Substitutions in a minibinder against a putative pre-16S rRNA nuclease

The surface that the binder covered on its target, a putative pre-16S rRNA nuclease from Bacillota, had a helical part and a neighbouring stretch of strand and loop. The helices offered leucine, valine and methionine side chains bordered by charged residues, while the strands and loops offered polar groups and exposed backbone.

Target sequence: MRILGLDLGQKRIGVAISDPLGITAQGLEVISCVDRQLAVDRILKICRQYGVEKIVVGLPLRLDGTRGSAAEAAEQFKYLLAKTTGLPAVSVDERLTSKAAEQALLEGDVRRKNRKAVRDMLAAVLILDTYLRMSKTSRGVNAD

Starting binder, 64 residues: SERERIERLGRRAARHIRSRRLAREFLDAVERALDEAAETGVSEEPLKPNVELFYYVAQYRQAQ

Backbone model:
Amino acid sequence: MRILGLDLGQKRIGVAISDPLGITAQGLEVISCVDRQLAVDRILKICRQYGVEKIVVGLPLRLDGTRGSAAEAAEQFKYLLAKTTGLPAVSVDERLTSKAAEQALLEGDVRRKNRKAVRDMLAAVLILDTYLRMSKTSRGVNAD
Amino acid sequence: SERERIERLGRRAARHIRSRRLAREFLDAVERALDEAAETGVSEEPLKPNVELFYYVAQYRQAQ
């Protein structure tokens, strides 16, 4: 089951994709979303190309858990994507991921030339990875 | 080959992941990405950024 993960920014969308078994999240690309319809069209093409069966969207709640304008915009875009693609779309609370993405970029050795693109993809990868780990139905067999 | 070089890069990076479980998960992610690139014919150019992304995911999980 391929699953698409999205980090919705004001001007750019970070895109992550899972392997066909839905185990590992990978960075795929960064999409301009200055034109909303062009961004939706690109997401549709990606979904068809890779056989995506589910879309995961980061939900940028405020630190206190309330919805600001960013969270409302993310949910509206999620509903638009679900309607347009016909695919199930779910939210992942970005408070579980967004601070870590910024910390990883600020504290890691991310190369400065690529910092923006890696940051945009890292957030999407963390969103998708969080979903995959939460939704895993593994029985938790310990090898020890 | 380029696959072997990426695998060596992954093993070197894994030495900086203190949790043995997370280091294994990181190496498994690298291996899955290499296998998918081979199966789909996708260029190996995106693999190097994804190794960095996998490494940062592992570091994030370790810090939790």

Every structure and every judgement about binding here came from computation, with no experimental measurement behind it.

In the starting model, the binder's second helix lay against target Ile23 and Thr24 and formed salt bridges with target Arg2 and Arg133. Its third helix ran from target Gln26 and Gly27 across the hydrophobic patch around Leu122 and Leu126. Each candidate carried one substitution made in the best design so far and was compared with that design.

1. The first candidate changed Pro49 to Ile in the binder's third helix, and it came out far behind in the prediction. The proline had no stable contact with the target, and with isoleucine the binder could not be placed reliably. No lost contact explained this, although proline's rigid ring may have helped set the local backbone shape.

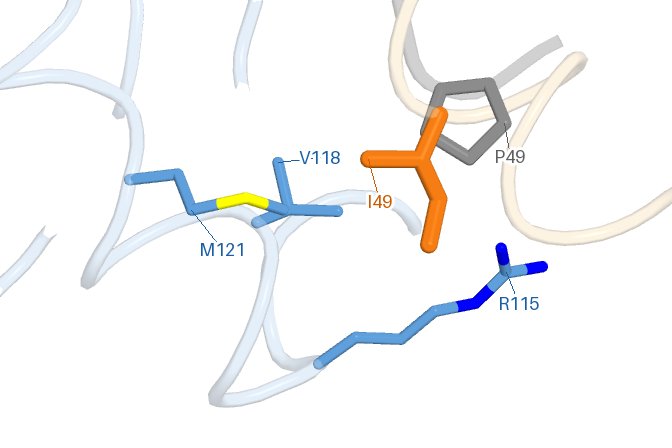
Pro49 to Ile, with the old side chain in gray, the new one in orange, and target Arg115, Val118 and Met121 in blue. These views use one predicted model apiece and draw its polar contacts as dashes; the discussion ignores those that don't recur across predictions.

2. Next door, Asn50 to Leu was expected to hurt badly. The asparagine had rested against target Gly27 and hydrogen-bonded to its backbone, whereas the leucine variant had no dependable docked position. Leucine is similar in size but lacks the amide, so it may have left a backbone polar group covered and without a partner.

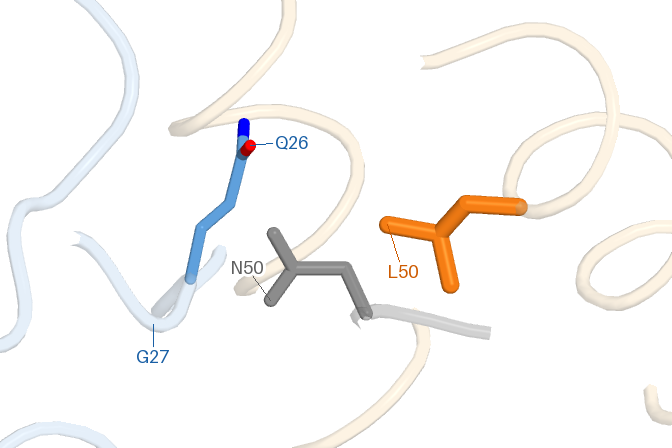
Asn50 to Leu, overlaid on the earlier design's pose beside target Gln26 and Gly27.

3. For Phe54 to Pro, in the middle of the third helix, the predicted effect was strongly negative. The phenylalanine had leaned on target Gln26, and without it the binder's placement became uncertain. Proline removes both the aromatic ring and a backbone hydrogen-bond donor, so lost packing and a disturbed helix were both plausible causes.

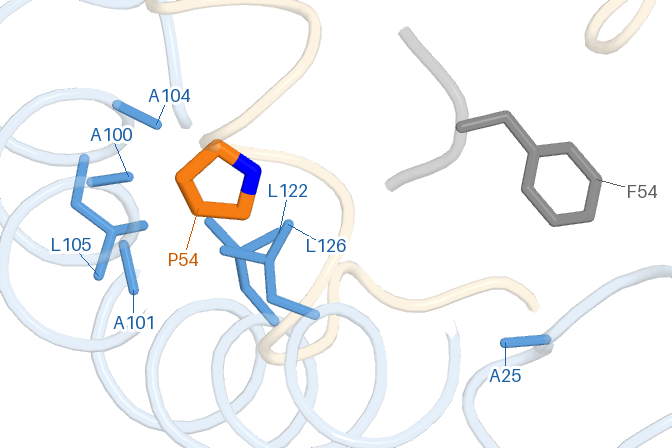
Phe54 to Pro, overlaid on the earlier pose, with target residues including Ala25, Leu122 and Leu126.

4. Arg21 to Lys, in the binder's second helix, came out far ahead in the prediction. The arginine had sat close to target Arg133, positive charge against positive charge, while the lysine kept no regular contact. Lysine is also positive, so any relief of repulsion presumably came from where its charge sat. Elsewhere, binder Arg32 gained a hydrogen bond to target Thr24, and target Tyr50 gained a backbone hydrogen bond with binder Glu45 and packing from binder Leu47. Hydrogen bonds from binder Glu36, Asn50 and Tyr60 were lost, to target Gln26 and the backbones of Gly27 and Leu96 respectively. Lys21 was carried forward in the new best design so far.

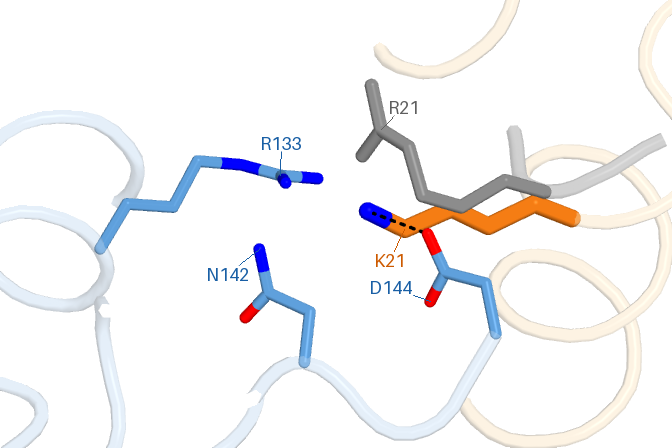
Arg21 to Lys, shown with target Arg133, Asn142 and Asp144.

5. Asn50 to Leu was tried again, now alongside Lys21, and the predicted effect was strongly negative. In this background the asparagine only grazed target Gln26 and Met121, yet leucine again left the complex ill defined. The hydrogen bond to target Gly27 was already absent, so its loss could not be the whole explanation for leucine's poor showing.

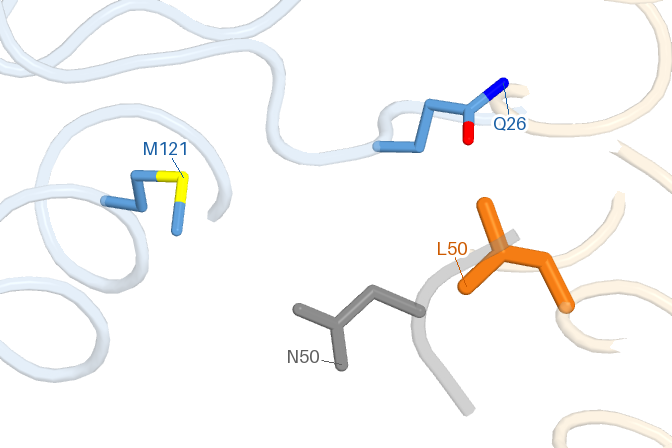
Asn50 to Leu, overlaid on the earlier pose near target Gln26 and Met121.

6. Changing Glu36 to Pro in the second helix was expected to hurt severely. The glutamate had formed a salt bridge with target Arg2, and the proline variant gave no trustworthy arrangement of the chains. The substitution removed a complementary charge and probably strained the helix as well.

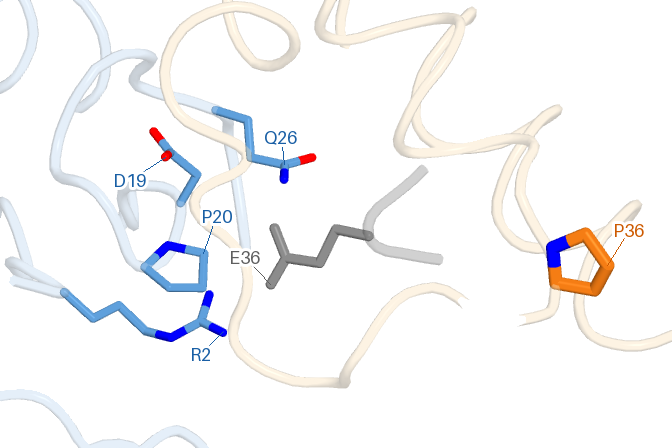
Glu36 to Pro, overlaid on the earlier pose with target Arg2, Asp19, Pro20 and Gln26.

7. At the same position, Glu36 to Ala came out behind in the prediction, though by less than proline. Alanine traded the salt bridge with target Arg2 for contact with target Pro20, and binder Val57 newly touched target Val125. Since alanine sits comfortably in helices, the result suggested that the charge pair was worth more than the added packing.

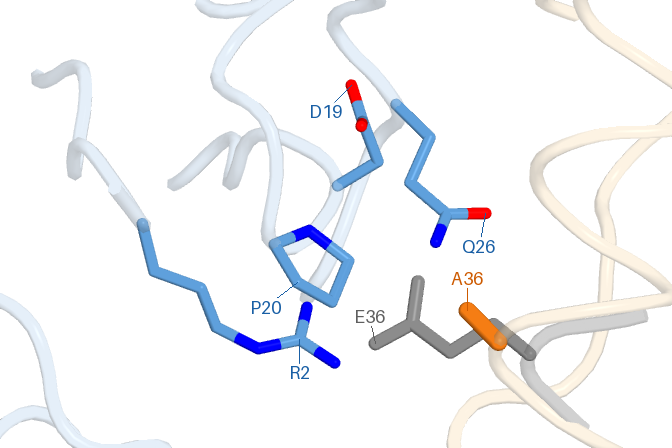
Glu36 to Ala, shown with target Arg2, Asp19, Pro20 and Gln26.

8. Arg61 to Ala, near the end of the third helix, had a large negative predicted effect. The arginine had made a salt bridge with target Asp129, hydrogen-bonded to Thr130 and lain against Arg133 despite their shared charge. With alanine, no reliable complex emerged. The arginine's favorable interactions apparently outweighed the repulsion that came with them.

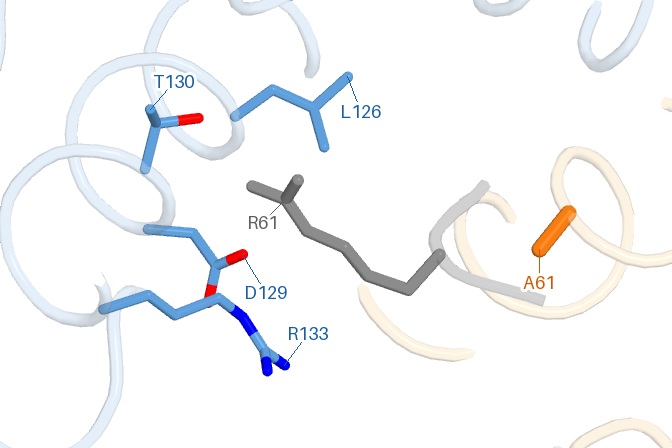
Arg61 to Ala, overlaid on the earlier pose with target Leu126, Asp129, Thr130 and Arg133.

9. The candidate with Lys21 to His came out far behind in the prediction. Lysine had held no lasting contact from this spot on the second helix, yet histidine left the binder's position unresolved. The contacts did not explain this. Because histidine is mostly neutral, simply reducing positive charge here was evidently not enough.

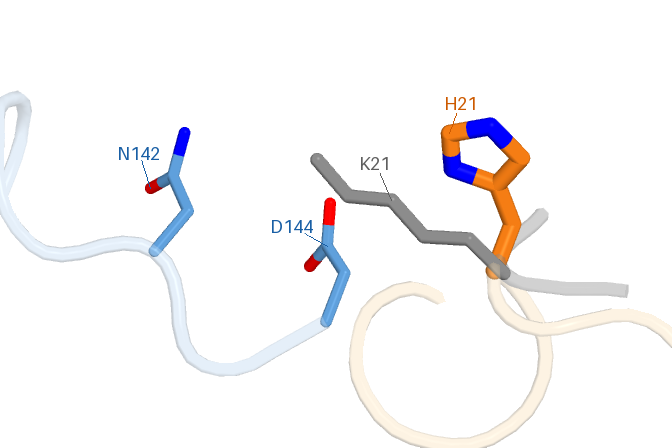
Lys21 to His, overlaid on the earlier pose with target Asn142 and Asp144.

10. In the third helix, Leu53 to Phe was expected to hurt greatly. Leucine had nestled against target Met121 and Leu122, and the phenylalanine variant could not be docked with any certainty. Both side chains are hydrophobic, which pointed to shape: a broad, rigid ring may not have fitted where the smaller branched chain did.

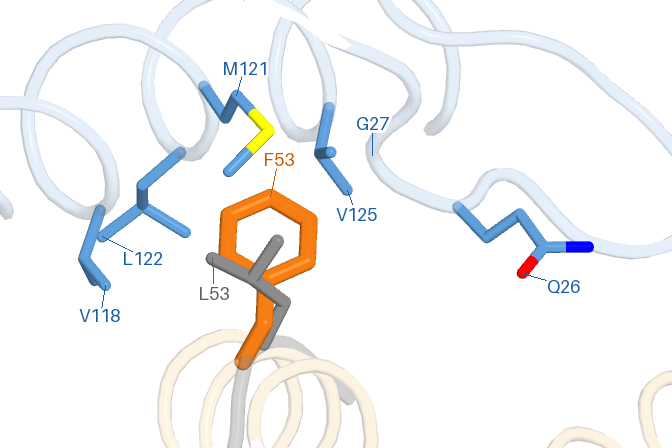
Leu53 to Phe, overlaid on the earlier pose, with target residues including Val118, Met121, Leu122 and Val125.

11. With Leu53 to Tyr, the predicted effect was strongly negative. Tyrosine kept the contacts with target Met121 and Leu122 and also reached Gln26, Gly27 and Val125. However, target Thr24 lost its hydrogen bond from binder Arg32 and its packing with binder Phe54, and binder Val57 came away from target Leu126. As with phenylalanine, the ring seemed too bulky, here gaining contacts at the expense of other residues.

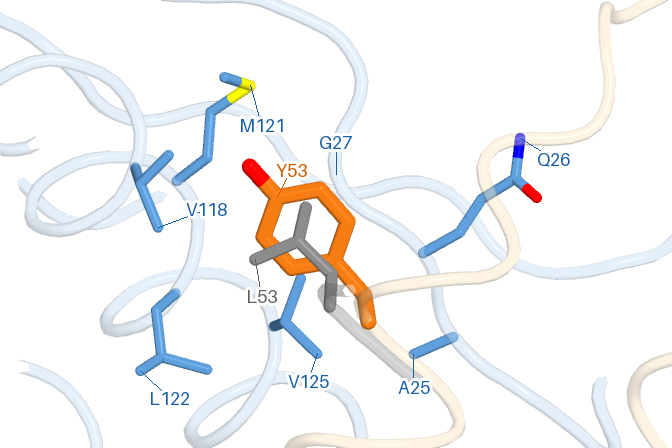
Leu53 to Tyr, with target residues including Gln26, Gly27, Met121, Leu122 and Val125.

12. Glu45 to Tyr, at the start of the third helix, put the candidate far behind in the prediction. The glutamate had shared a backbone hydrogen bond with target Tyr50, and the variant had no well-defined placement. An acidic side chain often stabilizes the first turn of a helix, and tyrosine may have given up that support.

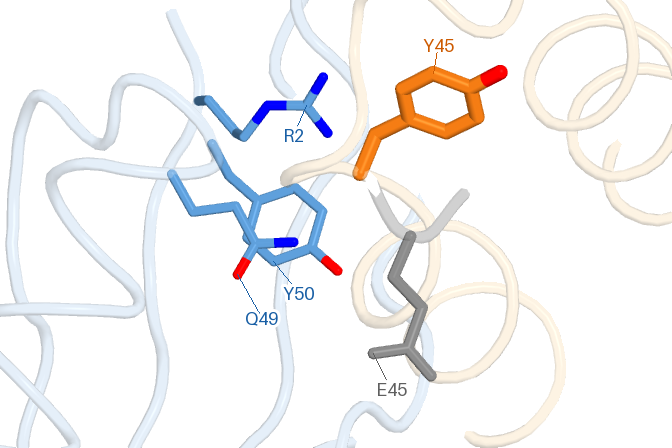
Glu45 to Tyr, overlaid on the earlier pose with target Arg2, Gln49 and Tyr50.

13. Back in the second helix, Glu25 to Asp was expected to hurt considerably. Glutamate had formed a salt bridge with target Arg133, while the aspartate variant found no convincing position on the target. Aspartate keeps the charge but is one methylene shorter, so reach may have mattered, as may its weaker preference for helices.

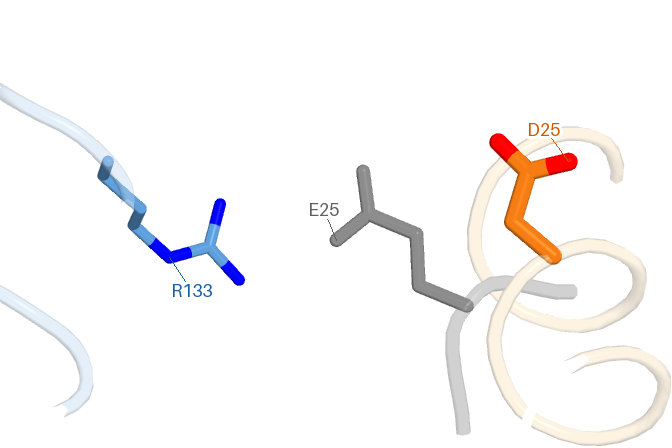
Glu25 to Asp, overlaid on the earlier pose beside target Arg133.

14. The predicted effect of Glu45 to Ser was heavily negative. Where the glutamate design had shown the backbone hydrogen bond with target Tyr50, the serine model was too uncertain to read. Neither a large nor a small neutral residue had served, hinting at a role for the charge, though a backbone contact could not establish that.

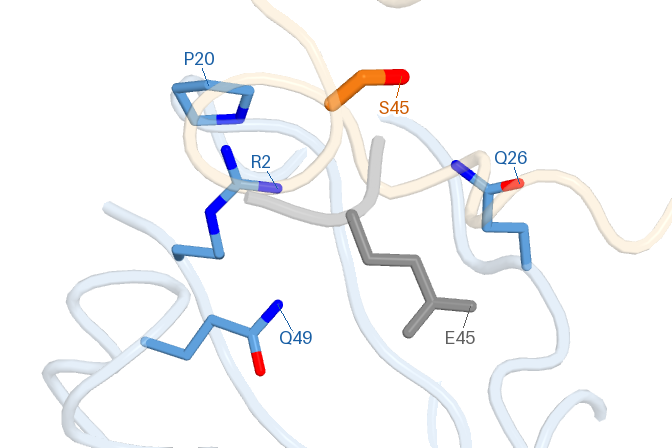
Glu45 to Ser, overlaid on the earlier pose with target Arg2, Pro20, Gln26 and Gln49.

15. Glu36 to Ile came out far behind in the prediction. Isoleucine gave up the salt bridge with target Arg2 and only brushed Asp19 and Pro20, while binder Ala29 lost contact with target Thr24. Every replacement for Glu36 had removed the charge, and isoleucine and proline may have fared worse than alanine because they are less suited to a helix.

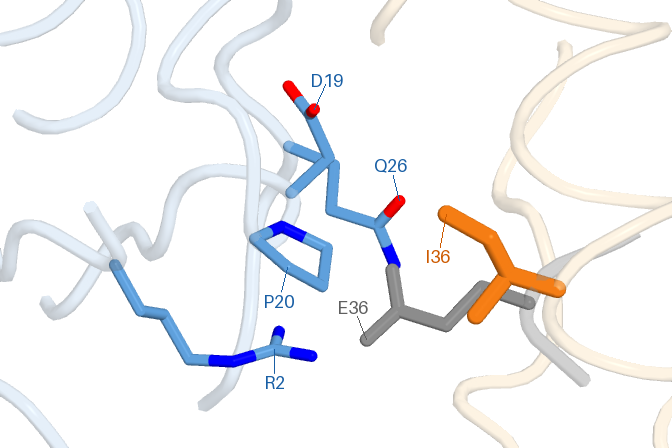
Glu36 to Ile, shown with target Arg2, Asp19, Pro20 and Gln26.

16. In the loop before the third helix, Ser43 to Ala was expected to hurt badly. Serine had made only glancing contact with target Gln49 and Tyr50, yet with alanine the docking became unreliable. Such light contact explained little. Serine often caps the start of a helix through its hydroxyl, so the cost may have lain within the binder.

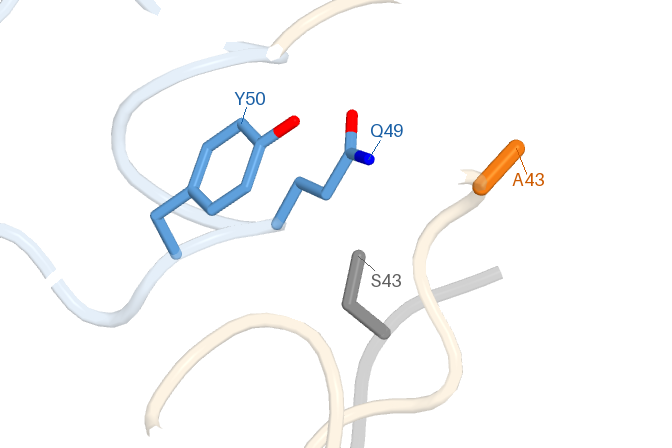
Ser43 to Ala, overlaid on the earlier pose near target Gln49 and Tyr50.

17. For Tyr56 to His, in the third helix, the predicted effect was sharply negative. Tyrosine had lain against target Leu105, Leu106, Val118 and Leu122 while hydrogen-bonding to Asp109. Histidine kept only Leu106 and Leu122, and the binder shifted. Binder Ala29 left target Thr24 and binder Glu45 lost its bond with target Tyr50, although binder Glu52 also escaped the like charge of target Asp109. The smaller, more polar ring seemed unable to cover the hydrophobic patch and reach its acidic rim.

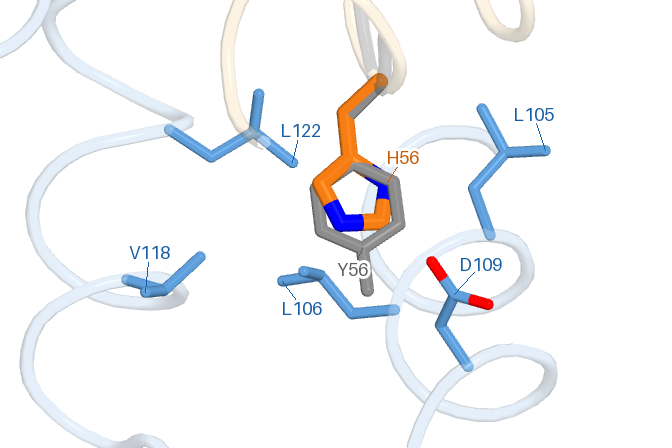
Tyr56 to His among target Leu105, Leu106, Asp109, Val118 and Leu122.

18. Leu47 to Phe, early in the third helix, came out a long way behind in the prediction. Leucine had touched target Ile17 and Tyr50, whereas phenylalanine met Gln26, Leu28 and Tyr50 in a displaced pose. Binder Glu25 lost its salt bridge with target Arg133, and binder Arg32 lost its hold on target Ile23 and Thr24. Making room for the ring probably pulled the second helix out of position.

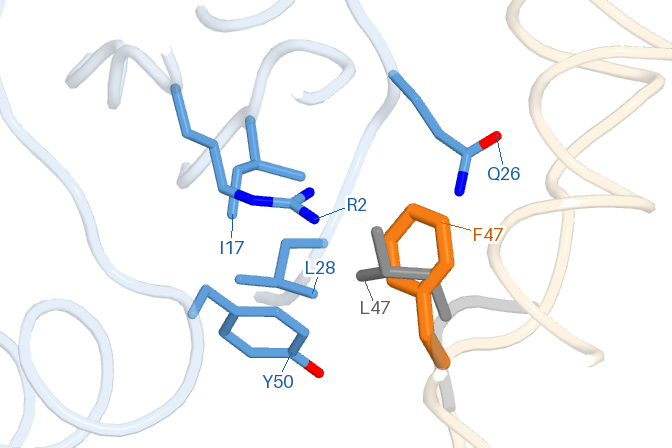
Leu47 to Phe, shown with target Arg2, Ile17, Gln26, Leu28 and Tyr50.

19. Pro46 to Met, also early in the third helix, was expected to help greatly. Proline had made no consistent contact, while methionine settled against target Met121. Binder Asn50 now packed against target Gln26 and Gly27 and regained its hydrogen bond to the Gly27 backbone. Binder Glu45 and Leu47 let go of target Tyr50, and binder Glu52 no longer sat near target Asp109. The flexible nonpolar chain plausibly extended the hydrophobic interface, though removing proline may also have let the helix seat differently. Met46 was kept.

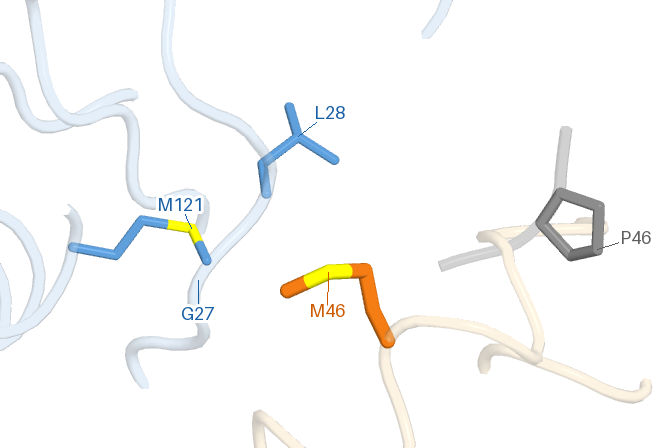
Pro46 to Met, with the old binder overlaid on the new pose beside target Gly27, Leu28 and Met121.

The best design overall combined Arg21 to Lys with Pro46 to Met. It came out far ahead of the start in the prediction, and its interface was modelled with confidence.

Final sequence: SERERIERLGRRAARHIRSRKLAREFLDAVERALDEAAETGVSEEMLKPNVELFYYVAQYRQAQ

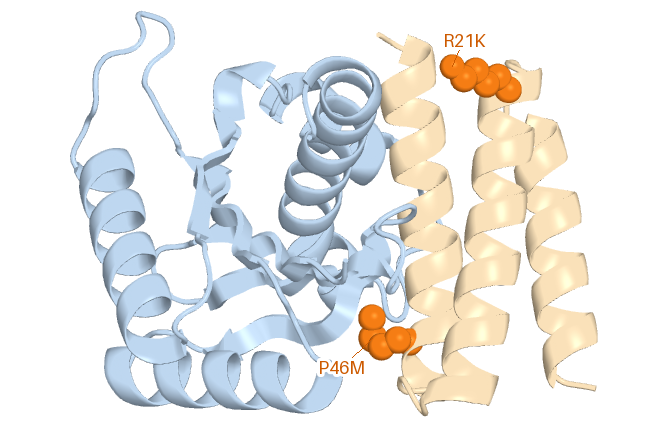
The whole final complex, with the target in pale blue, the binder in pale orange, and binder Lys21 and Met46 as orange spheres.

Against this target, the predictions favored a third helix with closely fitted hydrophobic side chains. Binder Met46 supplied a flexible chain for target Met121, and binder Leu53 an aliphatic one for the patch of Val118, Met121, Leu122 and Val125. Binder Tyr56 offered a ring to the target's leucines and a hydrogen bond to its Asp109, while binder Asn50 brought a small amide to target Gln26 and Gly27. Binder Phe54, Val57 and Tyr60 added further packing, although the first was tested only against proline and the others were never varied.

Around that core, the predictions favored long, complementary charges: binder Glu25 for target Arg133, binder Glu36 for target Arg2, and binder Arg61 for target Asp129. In the binder they also preferred lysine to arginine or histidine at position 21, and favored keeping Ser43, Glu45 and Pro49 despite their sparse contacts. The changes to avoid, by the same predictions, were aromatic rings at positions 47 and 53, leucine at 50, histidine at 56, new prolines within the helices, and any shortening or removal of the tested salt-bridging side chains.